# Tuning a Minibinder for an Archaeal Rhodanese Domain

The surface covered here is a mix of oily and acidic patches: helix side chains rich in methionine, leucine and phenylalanine, edged by acids and by a polar loop. It belongs to a rhodanese domain-containing protein from Archaea. The binder is a 74-residue minibinder. Structures and binding effects alike are a prediction model's reasonable guesses; nothing here is measured.

Target sequence: MQNIEYEEALAVAKQNGKKLVWLGSEPTDYIRSLLDLEEEVIEAADPMEMLNAPKEELLKYEGSVLVCYHGNTSAFVSEMIKDKHGIETFNLKGGITSIVGEIF

Starting binder sequence: SEEKFLELLEEGKKDPKGKAKFLQYVIKEASGVDDFSFDDDENFGDIYKKLKKLVGPEKAIDIMTAFLLLMAFH

Here is the predicted structure of the unmutated complex.
Amino acid sequence: MQNIEYEEALAVAKQNGKKLVWLGSEPTDYIRSLLDLEEEVIEAADPMEMLNAPKEELLKYEGSVLVCYHGNTSAFVSEMIKDKHGIETFNLKGGITSIVGEIF
Amino acid sequence: SEEKFLELLEEGKKDPKGKAKFLQYVIKEASGVDDFSFDDDENFGDIYKKLKKLVGPEKAIDIMTAFLLLMAFH
Repeated sequence: MQNIEYEEALAVAKQNGKKLVWLGSEPTDYIRSLLDLEEEVIEAADPMEMLNAPKEELLKYEGSVLVCYHGNTSAFVSEMIKDKHGIETFNLKGGITSIVGEIF
Repeated sequence: SEEKFLELLEEGKKDPKGKAKFLQYVIKEASGVDDFSFDDDENFGDIYKKLKKLVGPEKAIDIMTAFLLLMAFH
């Protein structure tokens, strides 16, 4: 996995034609509002579904930035799909709490 | 014991030190590796990479996935 800071995350995802991928349990609308983001720049995925998904279903995430609360679950998911399928993703270092603080 | 498992799980839900302690417990119980350790600045990707070198990628994925399920559903 490639750790990335928030300052670059939106630009890198957009440059790759991809989105931020929220792995937490809150609705993406809440996270989008919390980060003051437009609707089309963030989406949701279930990390347990990703861990069990075949390569074909995960290819759409290549070049995406995975985001969780503290950058832990997203780091593991990112590393696992690289090991298992060769799919490269970014991990938001420190998760959303690195941006907005401990509000969960 | 079942009581110790539940105690460590509850500590794991409360704070990062408890979470690290519970992860350490899960790794020890699932792998039998007594001397596995990790620092506070290591994320779950780093921990997975260290674990897979000791038990192989398949078992490491199973252990880390089981840990995440326990934290999400308990």

On the target, M48, L51, F76 and M80 supply most of the oily surface, E79 and D83 the acidic edge, and H70, G71 and N72 the polar region near A75. The binder meets them with two helices and the loop before them. Binder Y48 lies against target F76, E79 and D83 and hydrogen-bonds to D83, while binder K52 forms a salt bridge with D83. Binder I61, M64, T65, L68 and L69 cover the oily patch. Binder N43 sits against A75, and the backbone of binder F44 hydrogen-bonds to N72.

Each round tests mutations on the parent sequence, the best design so far.

Round 1. The mutations are G45P/L69I. Together they are expected to hurt badly, so the parent sequence stays. Binder G45 starts a helix and only grazes target M1, N72, A75, F76 and E79; L69 rests on M48. The model no longer places the binder with confidence, so the new contacts cannot be read. Proline's bulk and rigidity may not suit the tight spot at 45.

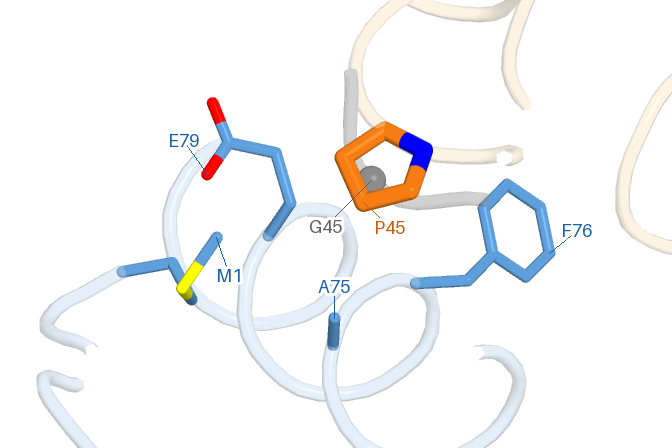
Binder mutation G45P near target M1, A75, F76 and E79, with the old side chain gray, the new one orange and the target's residues blue. These views use one predicted model apiece and draw its polar contacts as dashes; a bond that most other predictions lack is treated as absent in the text.

Round 2. N43Q/F44K changes two neighbors facing the target's A75 and N72. The pair is expected to hurt severely, and the parent sequence is kept. Before, N43 sits against A75, while F44 touches N72 and hydrogen-bonds to it through its backbone. Afterwards no reliable placement remains. Lysine gives up an aromatic ring for a charge, which may be part of the cost.

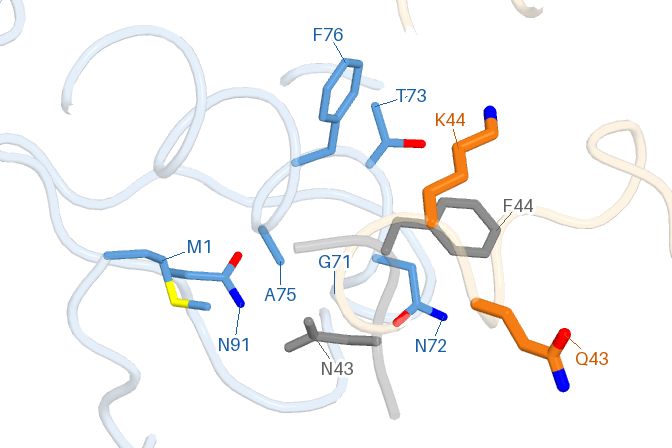
Binder mutations F44K and N43Q near target M1, G71, N72, T73, A75, F76 and N91.

Round 3. I61N/L68F alters two oily positions on the last helix. This too is expected to hurt by a large margin; the parent sequence is unchanged. I61 covers target M80, and L68 touches M48 and F76, but the variant's binding mode is too uncertain to compare. A polar amide is probably a poor partner for M80, though the larger ring at 68 could also contribute.

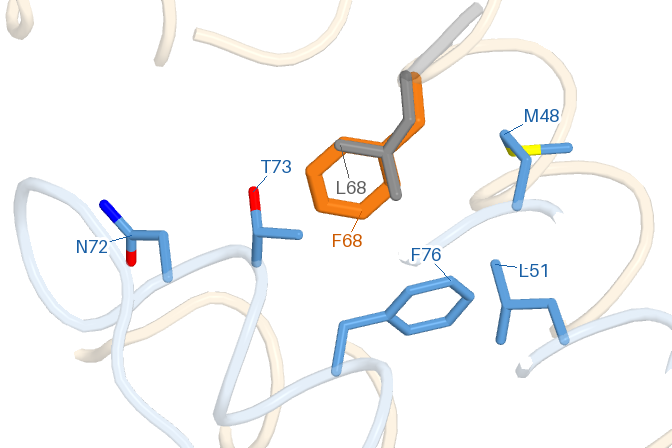
Binder mutation L68F near target M48, L51, N72, T73 and F76.

Round 4. D46I/I61Y comes next. The pair is expected to hurt, plainly but less than the earlier ones, and is not carried forward. I46 grazes M1 just as D46 did. Y61 keeps M80 and adds F76, K84 and a hydrogen bond to N52, while L68 loses M48. The contacts do not explain the result: more of them appear, yet the prediction is worse.

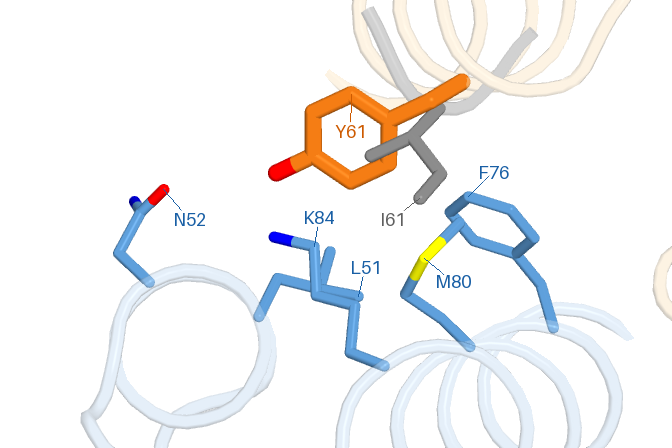
Binder mutation I61Y near target L51, N52, F76, M80 and K84.

Round 5. N43G/I61K removes one side chain and charges another. A large loss is expected, so the parent sequence stands. N43's contact with A75 and I61's with M80 are the ones at stake, and the model offers no trustworthy replacement for either. A charged lysine likely suits oily M80 less well than isoleucine does.

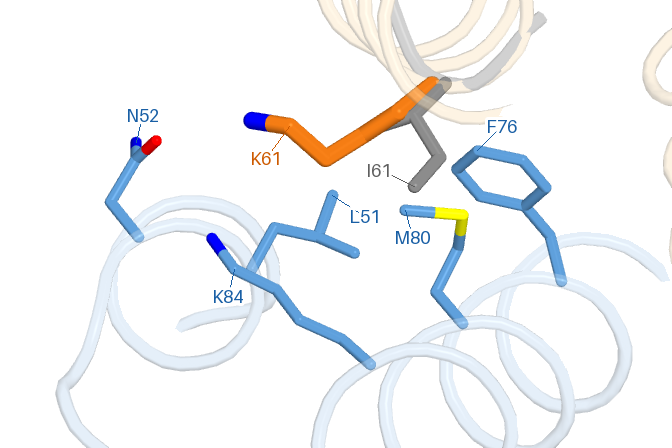
Binder mutation I61K near target L51, N52, F76, M80 and K84.

Round 6. G45W/Y48W puts two tryptophans on the helix facing target F76 and E79. The double mutation is expected to hurt strongly, and the parent sequence remains. G45 has only glancing contacts, whereas Y48 touches F76, E79 and D83 and hydrogen-bonds to D83. The new arrangement is unresolved. Tryptophan's size may crowd the space at 45.

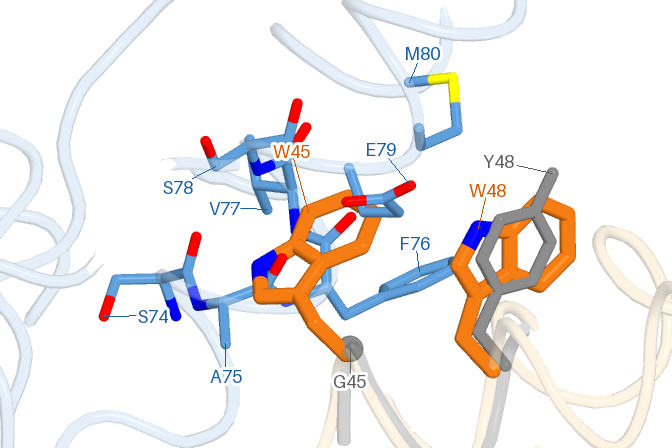
Binder mutations Y48W and G45W, laid onto the earlier design's pose, near target S74, A75, F76, V77, S78, E79 and M80.

Round 7. G45I/T65I adds two branched, oily side chains. Binding is expected to suffer greatly, and the parent sequence is retained. This time the contacts can be read: I45 gains A75 and E79, and I65 still meets L51 as T65 did. But N43 loses A75, and F44 loses both its contact and its backbone hydrogen bond with N72. Bulk at 45 may displace these neighbors.

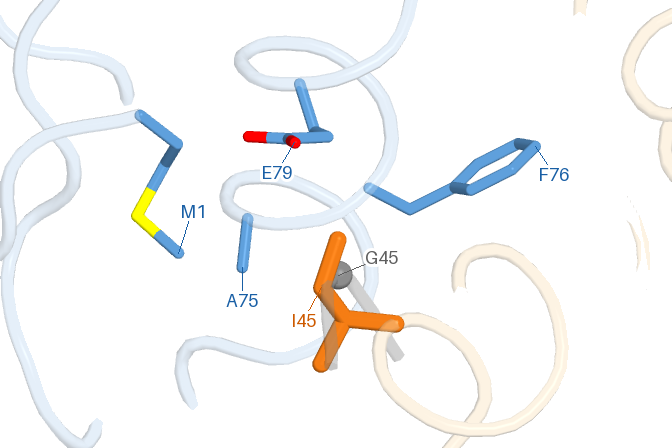
Binder mutation G45I near target M1, A75, F76 and E79.

Round 8. I27V/F44Y makes two conservative swaps. They are expected to neither help nor hurt noticeably, so the parent sequence stays. Position 27 has no lasting contact with the target before or after. Y44 keeps both the touch on N72 and the backbone hydrogen bond to it, presumably because tyrosine preserves the aromatic ring.

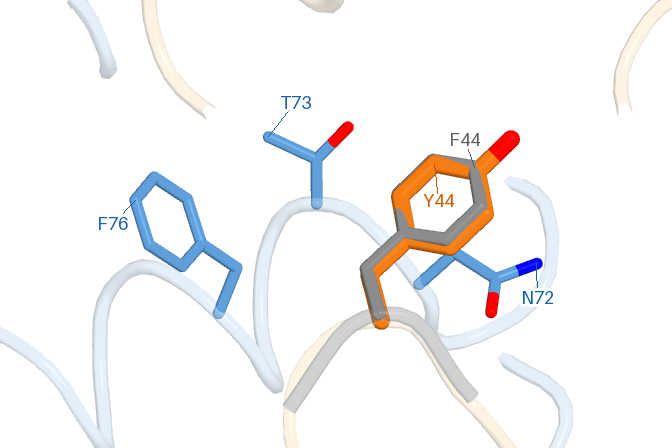
Binder mutation F44Y near target N72, T73 and F76.

Round 9. P57M/L68T changes two positions on the last helix. The pair is expected to help, and it becomes the new parent sequence. M57 reaches D83, which P57 did not. T68 keeps M48 and trades F76 for L51, while K49 gains a salt bridge with E79. Smaller threonine may fit better beside M48 and L51, but the two mutations are not separated.

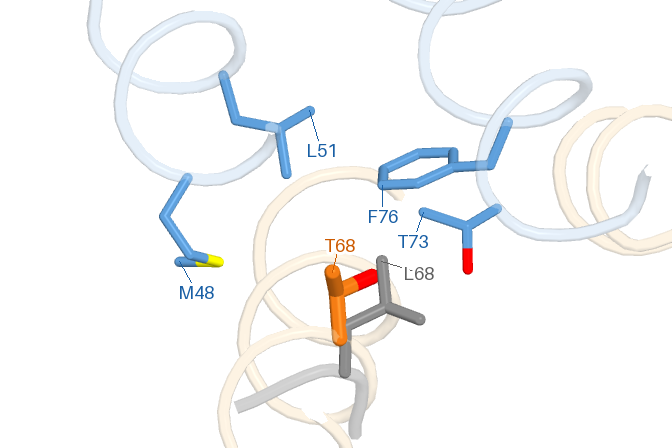
Binder mutation L68T near target M48, L51, T73 and F76.

Round 10. D40E/K49Q tests a loop acid and a helix lysine. No real change is expected, and the parent sequence holds. Position 40 makes no steady contact either way. K49 has a salt bridge with E79; Q49 replaces it with hydrogen bonds to both E79 and D83. Losing the charge attraction may offset gaining a second polar partner.

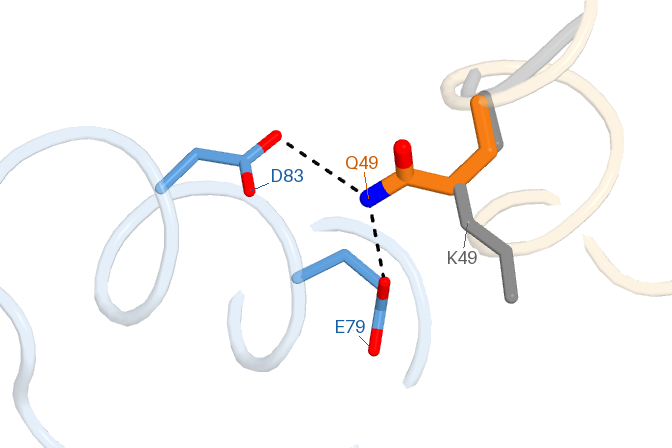
Binder mutation K49Q near target E79 and D83.

Round 11. P16G/M64L trims one position and reshapes another. Together they are expected to hurt, a plain loss, and the parent sequence is kept. P16 rests on target H70, and G16 loses that contact. L64 still covers F76, as M64 did. The missing side chain at 16 is one plausible cause, though M64L cannot be cleared.

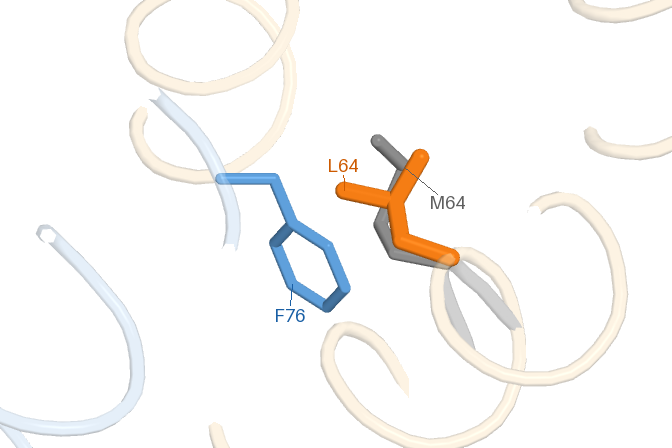
Binder mutation M64L near target F76.

Round 12. N43T/Y48F makes two small changes. Even so, they are expected to hurt drastically, and the parent sequence stays. N43 touches A75; Y48 contacts F76, E79 and D83, with a hydrogen bond to D83. The variant has no dependable placement. Phenylalanine keeps the ring but lacks the hydroxyl, so it cannot make that hydrogen bond.

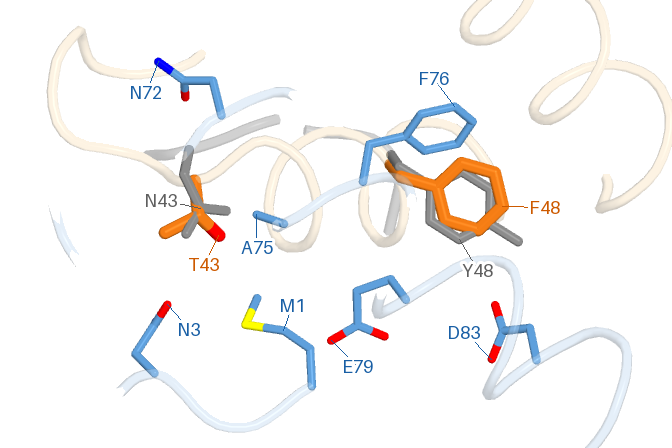
Binder mutations Y48F and N43T, laid onto the earlier design's pose, near target M1, N3, N72, A75, F76, E79 and D83.

Round 13. E42F/K49Q tries the glutamine at 49 again, with a new partner. This combination is expected to help and becomes the parent sequence. F42 merely brushes N72, as E42 did. Q49 hydrogen-bonds to E79 and D83 in place of the lysine's salt bridge, while K52 loses its packing against D83. Since K49Q with D40E changed little, the contacts do not settle where the gain comes from.

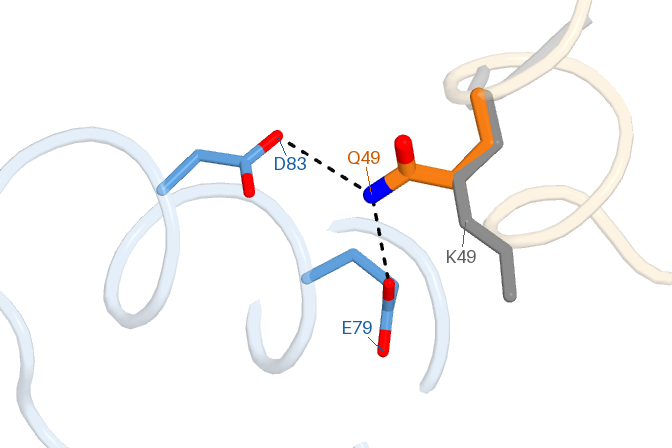
Binder mutation K49Q near target E79 and D83.

Round 14. Y48L/M57Y changes two residues that meet D83. A heavy loss is expected, leaving the parent sequence in place. Y48 also touches F76 and E79, and M57 rests on D83; neither replacement can be placed reliably. Leucine has no hydroxyl with which to hydrogen-bond to D83, which may matter here.

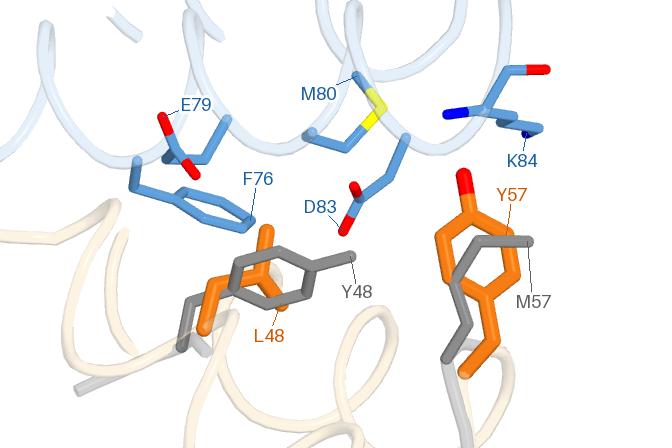
Binder mutations Y48L and M57Y, laid onto the earlier design's pose, near target F76, E79, M80, D83 and K84.

Round 15. F42L/Q49N shortens one side chain and swaps another oily one. The pair is expected to hurt badly and is dropped. L42 still only skims N72, and N43 gains contact there. N49 keeps its hydrogen bond to E79 but loses the one to D83, perhaps because asparagine is shorter than glutamine.

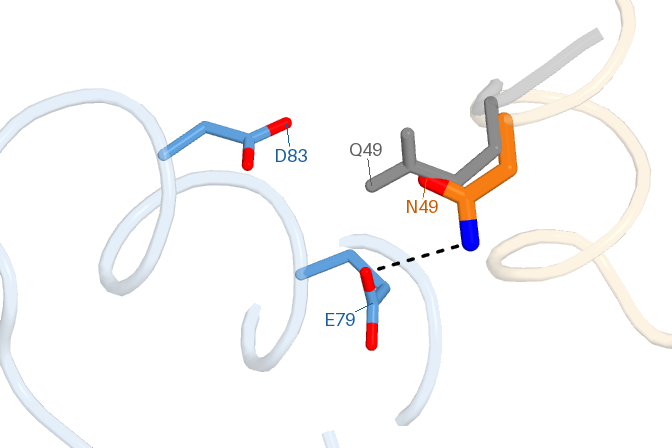
Binder mutation Q49N near target E79 and D83.

Round 16. P16E/F42N puts polar side chains at both positions. They are expected to help, and they join the parent sequence. P16 has no steady contact in this parent, whereas E16 touches H70 and hydrogen-bonds to H70 and N72. N42 grazes N72 much as F42 did. The new polar contacts at 16 are a likely source of the gain, though F42N is not tested alone.

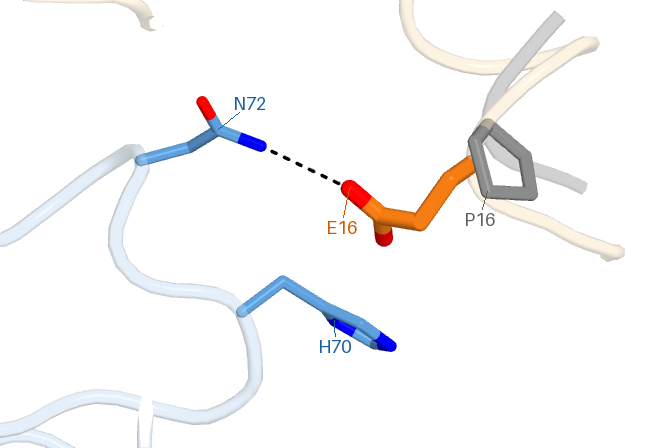
Binder mutation P16E near target H70 and N72.

The best design is therefore the round 16 sequence, which carries P16E, E42N, K49Q, P57M and L68T relative to the start. Its predicted improvement over the starting design is large.

Final binder sequence: SEEKFLELLEEGKKDEKGKAKFLQYVIKEASGVDDFSFDDDNNFGDIYQKLKKLVGMEKAIDIMTAFTLLMAFH

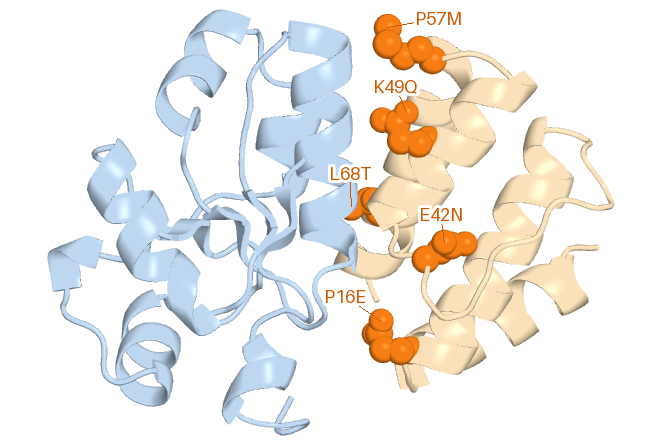
The whole final complex, with the target pale blue, the binder pale orange and the side chains that differ from the start as orange spheres.

What does this target want? The predictions favor a tyrosine at binder 48, with its ring against F76 and its hydroxyl available for D83; tryptophan, phenylalanine and leucine all fare far worse, though always alongside another mutation. They favor glycine at 45, where proline, tryptophan and isoleucine all coincide with large losses, and asparagine at 43, where glutamine, glycine and threonine do too. Position 44 seems to want an aromatic ring: tyrosine is tolerated, while lysine appears in a failing pair.

Over the oily patch, isoleucine at 61 is the safest choice against M80; avoid asparagine and lysine, and expect tyrosine to cost something. Threonine at 68 accompanies a gain and phenylalanine a loss. Along the acidic edge, glutamine at 49 can address both E79 and D83, with a benefit that depends on the accompanying mutation, while shorter asparagine looks risky. Methionine at 57 looks favorable beside D83, and tyrosine there does not. Near H70 and N72, a polar, hydrogen-bonding side chain such as glutamate at 16 is promising. Because every round pairs two mutations, these preferences are leads to test one at a time, not settled rules.